How can a small helical protein grip a surface that mixes greasy side chains, exposed backbone and charged groups? It has to cover the nonpolar parts without crowding them, and offer partners to the polar groups it takes away from water. Here the surface belongs to an AraC family transcriptional regulator from Bauldia litoralis, possibly a single domain of it, and the binder has 73 residues. All structures are computer models, and every effect on binding is predicted by scoring their interfaces, not measured.

Target sequence: MELRKLPGMVYAGVRSVGPYNTVGPAFERIFSWAAGAGLLTPETRVIGLSWDDPGQVPADRLRYDAAITLLRPVETPDDIHVAALPAMTWAMTTHEGNYATMPVSFKRIGTAIDERNDLVYVPMCGLEIYLNDPSDTPEADLRTDIALPVVQVPIVG

Starting binder: DIEEIIEAFRKIMEKVGMSEKFKERVIKRLREKLDENDELRELYEKLEEMAENSDDTEELRFLLFEFLEVLFE

The two are predicted to dock like this:
Amino acid sequence: MELRKLPGMVYAGVRSVGPYNTVGPAFERIFSWAAGAGLLTPETRVIGLSWDDPGQVPADRLRYDAAITLLRPVETPDDIHVAALPAMTWAMTTHEGNYATMPVSFKRIGTAIDERNDLVYVPMCGLEIYLNDPSDTPEADLRTDIALPVVQVPIVG
Amino acid sequence: DIEEIIEAFRKIMEKVGMSEKFKERVIKRLREKLDENDELRELYEKLEEMAENSDDTEELRFLLFEFLEVLFE
Repeated sequence: MELRKLPGMVYAGVRSVGPYNTVGPAFERIFSWAAGAGLLTPETRVIGLSWDDPGQVPADRLRYDAAITLLRPVETPDDIHVAALPAMTWAMTTHEGNYATMPVSFKRIGTAIDERNDLVYVPMCGLEIYLNDPSDTPEADLRTDIALPVVQVPIVG
Repeated sequence: DIEEIIEAFRKIMEKVGMSEKFKERVIKRLREKLDENDELRELYEKLEEMAENSDDTEELRFLLFEFLEVLFE
């Protein structure tokens, strides 16, 4: 786990509500729209935002955004929203391999945050940054940055 | 009064699901800083008003994040 300050980001997203294994159609929708709108560039990041803790919220109410980053706000269809994350510090690691094991990696980040006395976890969202495309990448080579937001506590104060 | 503010803030942190460990850390800092910082008091008033009018929303979480960043500067 490392701490990384990321700049703010603007994104277009499709909301999925339900168990996390049902988010695939939201990613299909955002990719299809972005490709048709000419918005995909090498700088575009594919991201996931999880707004709820599956240990505390029933699976049928879990809020997730399947999203791509934008250089600027754009007009979108009714089922696609534009929003922003502020610049913030993230506790991050790179998850290797199958997406189904990402909850284990998020739990490891959460435990590492809990073990530190210089951090406060900010209950905002979990962040996933997909570093390669599953359509052309073997499963063992998949790489996803995963992150939880934190605020650093001054050591003396 | 500071104790009323702390009790209200504890409810906000509970609404967004903050763990007890972090709540206590925030409350300790809050006792030290709230009366010394006009920006914190202004942000707290916005945060309390939003929390009274909404459930656990993304906007509430963003405003809480902003508050915590100023609190721990």

Each candidate mutates the parent sequence, the best binder up to that point.

## Candidate 1: R25F and E32Y

Q: In binder helix 2, Arg25 lies against target Asn117 and Val120 and hydrogen-bonds to the Leu119 backbone, while Glu32 has no lasting contact. What do R25F and E32Y do?

A: The pair is strongly disfavored by the calculation and is dropped. No reliable binding arrangement emerges. Phenylalanine cannot supply arginine's hydrogen bond, a plausible cause, though either mutation could contribute.

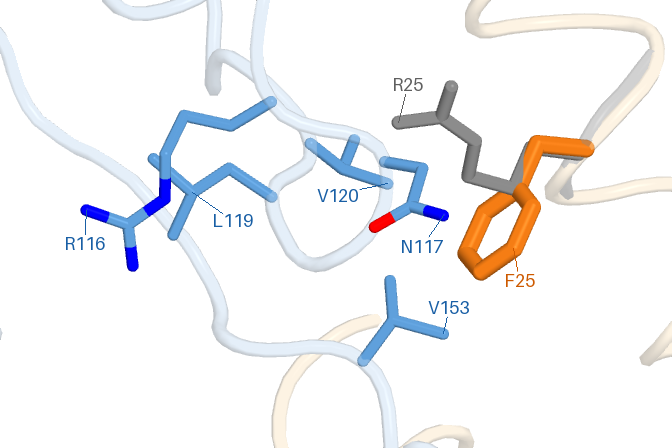
R25F, overlaid on the parent's pose near target Asn117, Leu119 and Val120, with the old side chain gray, the new one orange and target residues blue. Each close-up shows one of several predicted models, with close polar atoms joined by dashes; the text follows the consensus of the predictions, so the two can differ.

## Candidate 2: R25Y

Q: Can R25Y alone replace the binder arginine that reaches the target's Leu119 backbone?

A: It is predicted to bind far worse, again without a dependable pose, and the parent stays. A rigid ring, even with a hydroxyl, probably cannot reach the backbone as flexible arginine does.

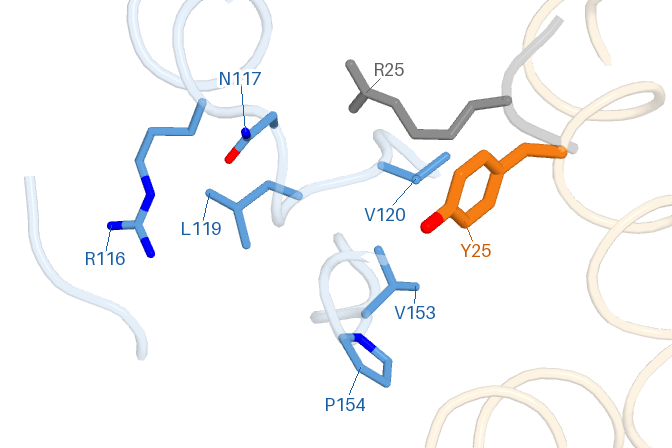
R25Y beside target Asn117, Leu119 and Val120.

## Candidate 3: L34I

Q: Leu34, in binder helix 2, makes no consistent target contact. What follows from L34I?

A: The ranking is essentially unchanged, so the parent is kept. Ile34 also stays clear of the target, although binder Lys21 gains contact with target Asp114. A conservative swap outside the interface presumably matters little.

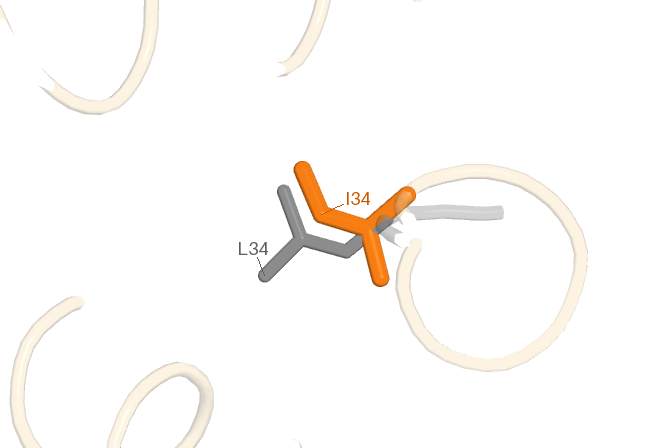
L34I, with no target residue near enough to draw.

## Candidate 4: E58R and F72Q

Q: In binder helix 4, Glu58 forms a salt bridge with target Arg15 and lies by Trp51 and the like-charged Asp65. Binder Phe72 covers target Val120, Val151, Val153 and Pro154. How do E58R and F72Q fare?

A: They rank far lower and are discarded. The model finds no convincing complex. Arginine would repel target Arg15, and glutamine would put a polar amide on a greasy patch; either may be responsible.

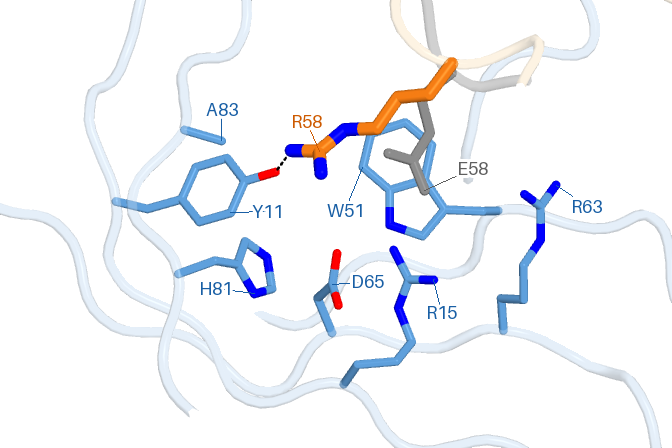
E58R near target Arg15, Trp51, Arg63 and Asp65.

## Candidate 5: F65A

Q: Phe65, in binder helix 4, touches target Pro86, Met88, Val122 and Val151. What happens when F65A removes its ring?

A: The candidate is predicted to bind better and becomes the parent. Ala65 touches only target Met88. Binder Arg61, Leu68 and Glu69 gain contacts with target Trp51, Val122 and Met88 respectively, while Phe72 loses Val120. The ring may have been too bulky for the helix to settle, so a well-connected residue is not necessarily a helpful one.

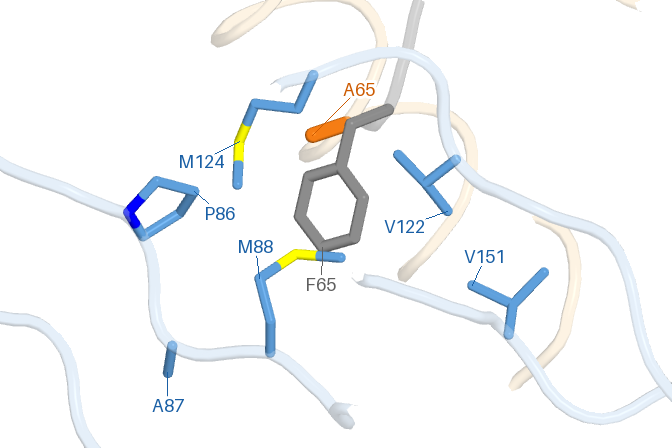
F65A among target Pro86, Met88, Val122 and Val151.

## Candidate 6: R61T

Q: Arg61, in binder helix 4, rests on target Trp51 and Met124 and hydrogen-bonds to their backbones, close to the like-charged Arg63. What is the effect of R61T?

A: It is inferior by the score and is not kept. Thr61 touches target Pro123 and the binder shifts, with its Val16 leaving Pro123 and its Phe22 leaving Ile113 and Tyr121. New backbone hydrogen bonds from binder Lys21 and Arg25 apparently do not compensate. Threonine's branched side chain may sit awkwardly in this helix.

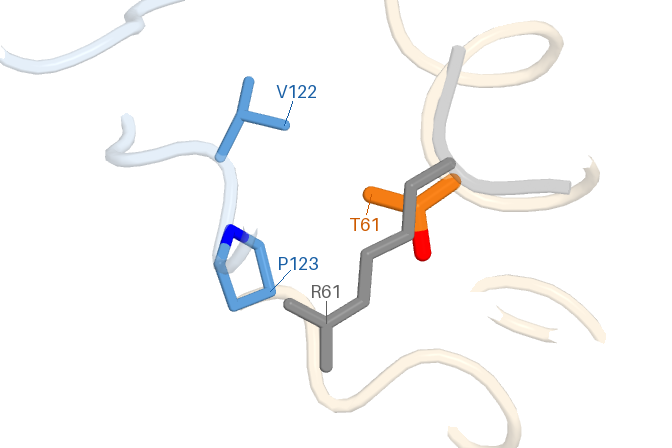
R61T by target Val122 and Pro123, with the old binder overlaid on the new pose.

## Candidate 7: K21E and F62D

Q: Lys21, in binder helix 2, pairs with target Asp114 through both charge and backbone. Phe62, in binder helix 4, nestles among target Trp51, Leu85, Pro86 and Met124. What comes of K21E with F62D?

A: A much weaker binder is expected, with no trustworthy pose, so the parent stands. Glutamate would face another acid, and aspartate would bury a charge among nonpolar groups. Their separate costs are unknown.

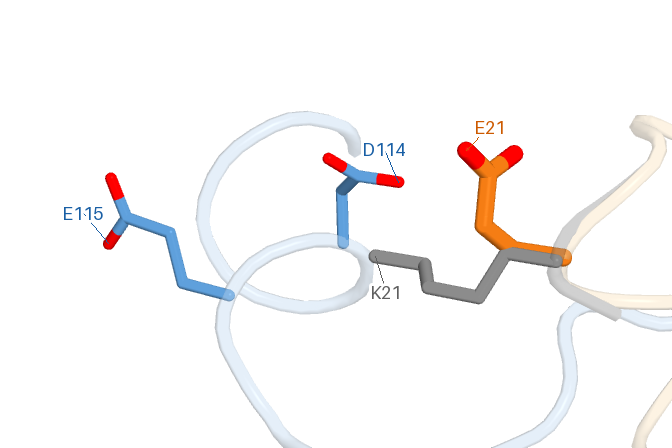
K21E, overlaid on the parent's pose, near target Asp114 and Glu115.

## Candidate 8: R29L and R61F

Q: Arg29, in binder helix 2, touches target Pro154, and binder Arg61 bonds to the target's Trp51 and Met124 backbones. How does the more hydrophobic R29L and R61F pair compare?

A: The calculation disfavors it heavily, and it is set aside. Its placement on the target is unresolved. A ring at 61 may crowd the site while leaving backbone groups unpartnered, but R29L could also be the cause.

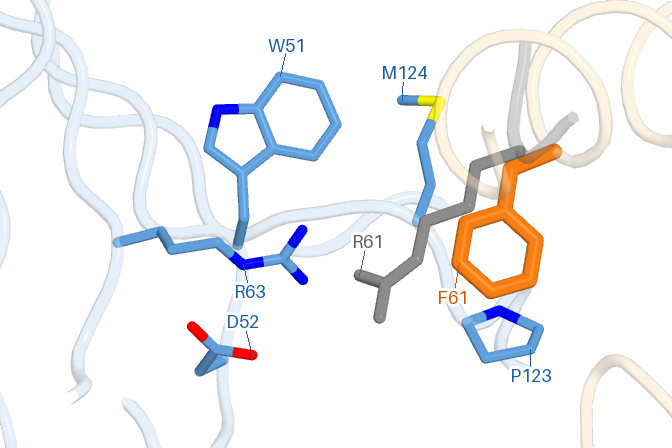
R61F near target Trp51, Arg63, Pro123 and Met124.

## Candidate 9: F72N

Q: Binder Phe72 now lies on target Val151 and Val153. What does F72N change?

A: Predicted binding is far worse, and the parent is retained. Asn72 reaches only Val151. A short polar side chain probably covers these valines poorly.

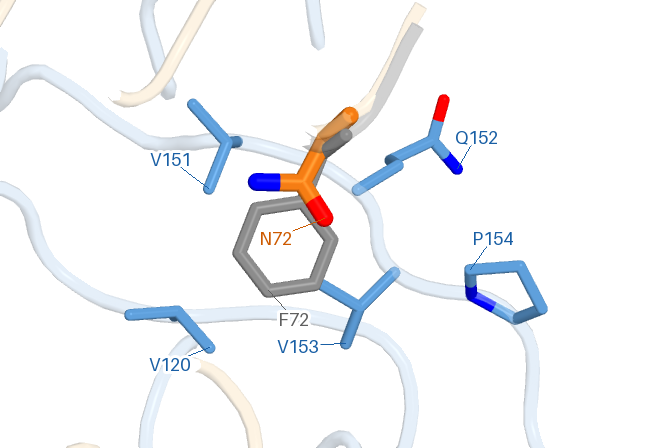
F72N facing target Val151, Val153 and Pro154.

## Candidate 10: V16N and F72L

Q: Val16, in binder helix 1, touches target Pro123, and binder Phe72 meets target Val151 and Val153. What about V16N with F72L?

A: This candidate ranks lower and goes no further. Asn16 leaves Pro123 and just grazes target Gln56, while Leu72 contacts Val120 and Val151. Binder Met18 also moves from Pro123 to Tyr121. Uncovering the proline or losing the ring could each explain the decline.

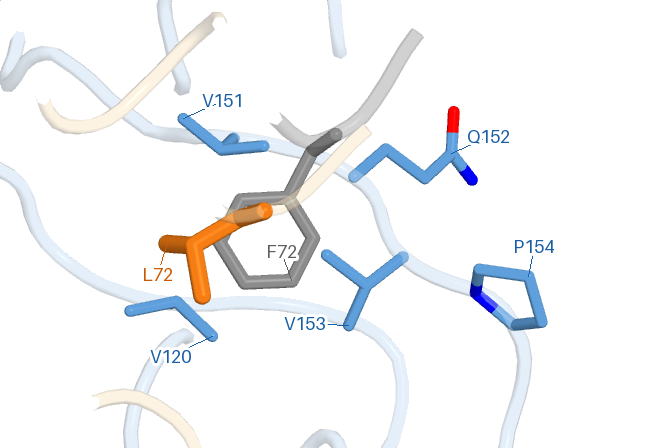
F72L beside target Val120, Val151 and Val153.

## Candidate 11: V26I and R61S

Q: Val26, in binder helix 2, only brushes target Val120, while binder Arg61 engages target Trp51 and Met124 near Arg63. Where do V26I and R61S rank?

A: They are superior by the score, and both enter the parent sequence. Ile26 brushes target Val153, and Ser61 touches Met124. Binder Lys21 gains hydrogen bonds to the target backbone at Ile113, Arg116 and Leu119, while Phe22 leaves Ile113 and Tyr121. Serine may relieve repulsion from Arg63 without threonine's branching, but neither mutation is tested alone.

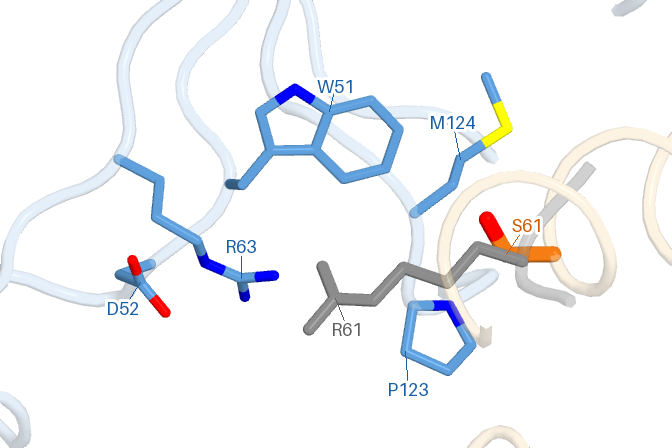
R61S near target Trp51, Arg63 and Met124.

## Candidate 12: F72W

Q: In this parent, binder Phe72 spans target Val151, Val153 and Pro154. How does the larger ring of F72W perform?

A: It is expected to be a far weaker binder and is rejected. Trp72 keeps Val153 and Pro154 but loses Val151, and binder Lys21 loses its bonds to target Ile113 and Leu119. The extra bulk may displace the binder.

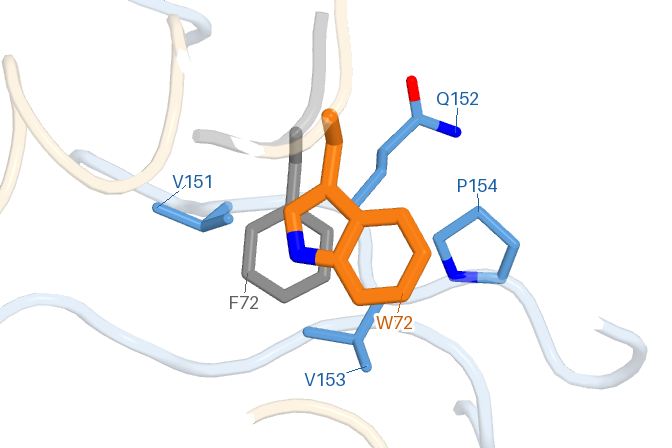
F72W against target Val151, Val153 and Pro154.

## Candidate 13: E58F and L68K

Q: Binder Glu58 forms salt bridges with target Arg15 and Arg63 beside Trp51, and Leu68, also in helix 4, contacts target Val151. What results from E58F and L68K?

A: The pair is far inferior by the score, leaving the parent in place. No credible docking is found. Removing the salt bridges and bringing a charge to Val151 are both plausible penalties.

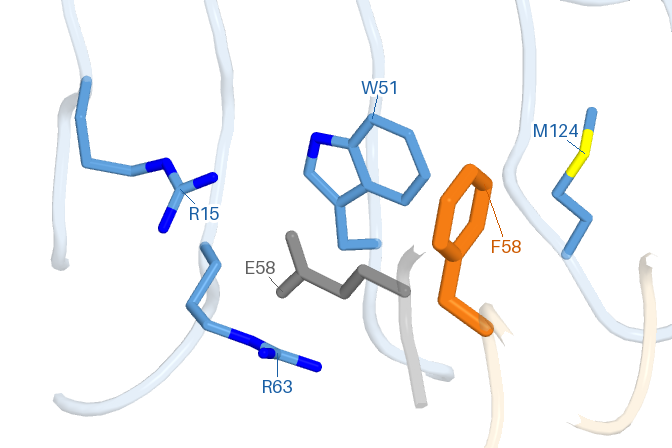
E58F near target Arg15, Trp51 and Arg63.

## Candidate 14: L68K

Q: With Glu58 left intact, what does L68K do to the binder leucine that meets target Val151?

A: It ranks far lower, also without a settled pose, and is dropped. Lysine's charge is probably costly in these nonpolar surroundings. This mutation could account for the previous result by itself, leaving the effect of E58F unknown.

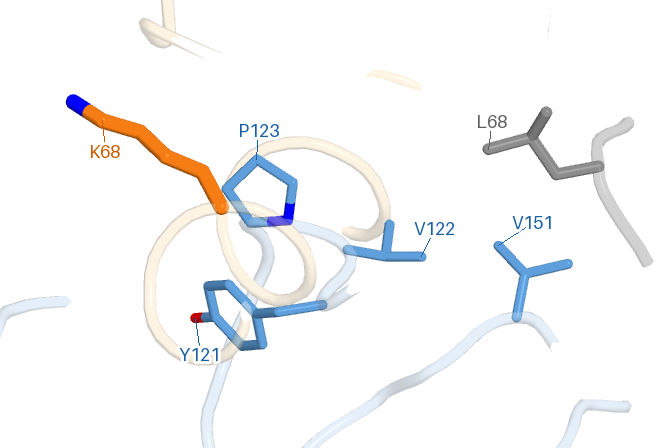
L68K, overlaid on the parent's pose, near target Val122, Pro123 and Val151.

## Candidate 15: F72Y

Q: F72Y adds just a hydroxyl to the binder ring on target Val151, Val153 and Pro154. Does that matter?

A: The calculation strongly disfavors it, so Phe72 stays. Like tryptophan, tyrosine loses Val151, and binder Lys21 again gives up target Ile113 and Leu119. The patch seems to suit a ring that is neither enlarged nor polar.

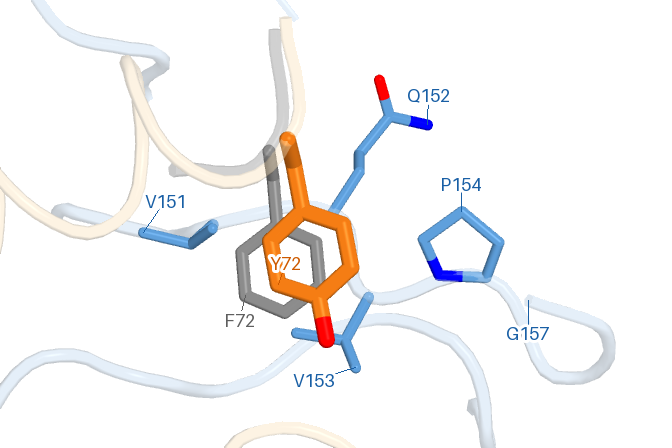
F72Y beside target Val151, Val153 and Pro154.

## Candidate 16: K21R

Q: Binder Lys21 hydrogen-bonds to the target backbone at Ile113, Asp114, Arg116 and Leu119. How does K21R compare?

A: The two are about level by the score, and lysine is kept. Arg21 retains the Asp114 and Arg116 bonds, loses the others and adds one to target Asn117. Either long, positive donor appears to serve.

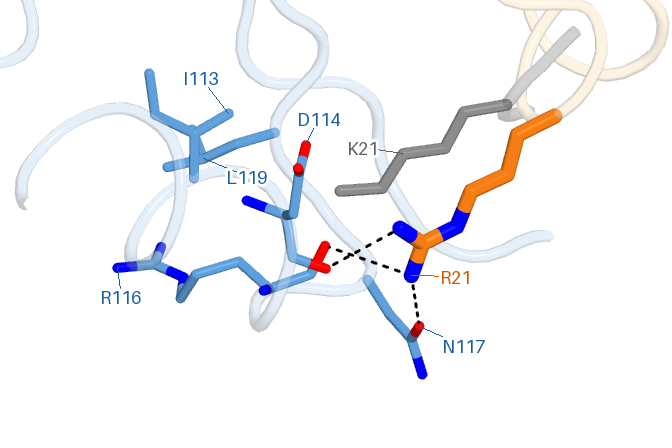
K21R near target Ile113, Asp114, Arg116, Asn117 and Leu119.

## Candidate 17: F22M

Q: Phe22, in binder helix 2, lies along target Asn117, Asp118, Leu119, Val120 and Val153. What is the effect of F22M?

A: It is predicted to bind much worse and is not adopted. Met22 keeps these contacts except Val120, and binder Arg25 loses a hydrogen bond to the target's Val153 backbone. A flexible chain may brace this region less well than a flat ring.

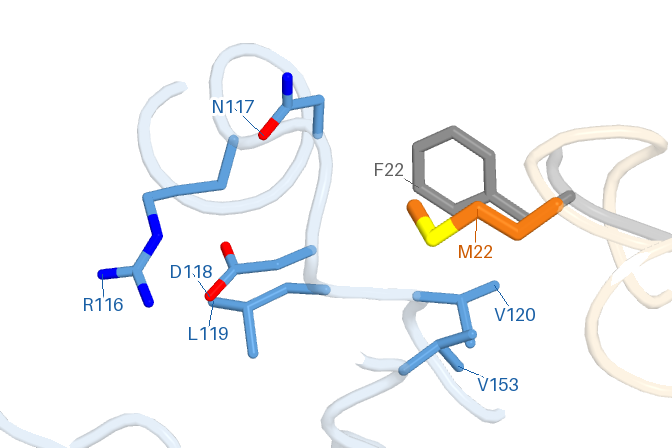
F22M alongside target Asn117, Asp118, Leu119, Val120 and Val153.

## Candidate 18: F22Y

Q: What does F22Y do to that same binder ring, beside target Asn117 to Val120 and Val153?

A: The calculation favors it, and it is carried forward. Tyr22 sits against target Val120 and Tyr121. Binder Lys21 gains a salt bridge with target Asp114 while losing its backbone bonds to Ile113, Arg116 and Leu119. Keeping a ring on Val120 and gaining the charge pair may explain the result, though the contacts show no specific role for the hydroxyl.

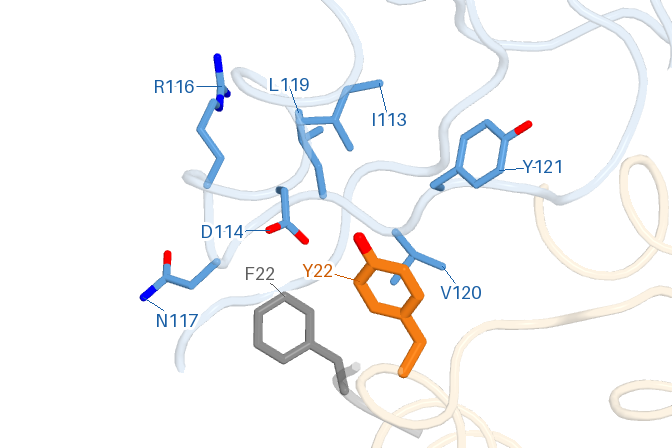
F22Y near target Asp114, Val120 and Tyr121.

## The resulting design

The best design is candidate 18, which carries F22Y, V26I, R61S and F65A. It ranks far higher than the starting binder, and its interface is modelled with confidence.

Final binder: DIEEIIEAFRKIMEKVGMSEKYKERIIKRLREKLDENDELRELYEKLEEMAENSDDTEELSFLLAEFLEVLFE

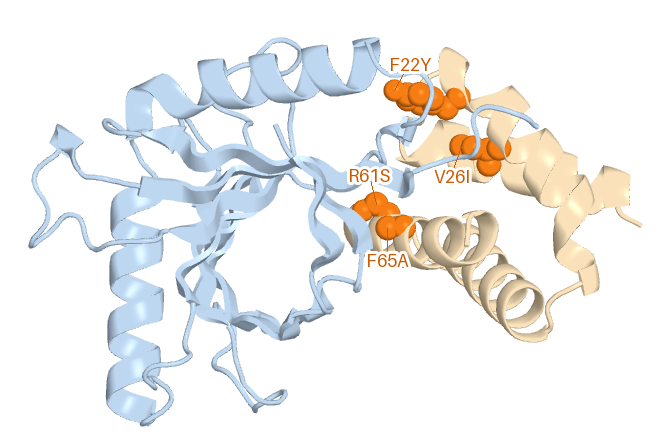
The whole final complex, with the target pale blue, the binder pale orange and the side chains that differ from the start as orange spheres.

## What this target asks of a binder

On binder helix 2, the predictions favor a long positive side chain at 21 facing target Asp114, and an aromatic ring at 22, preferably tyrosine, against Val120 and Tyr121. They favor arginine over a ring at 25, where it can reach the target backbone.

On helix 4, they favor alanine over phenylalanine at 65, opposite target Met88, and leucine over lysine at 68. Position 72 does best with phenylalanine on target Val151, Val153 and Pro154. Serine at 61 is favored in company with Ile26, whereas threonine alone is disfavored. Binder Glu58 by target Arg15 and Arg63, Phe62 by Trp51 and Met124, and Val16 on Pro123 look worth keeping, although each is changed only alongside another mutation.

Overall, the calculations argue against charged or polar groups on the valine patch, excess bulk along helix 4, and the loss of the ring at 22.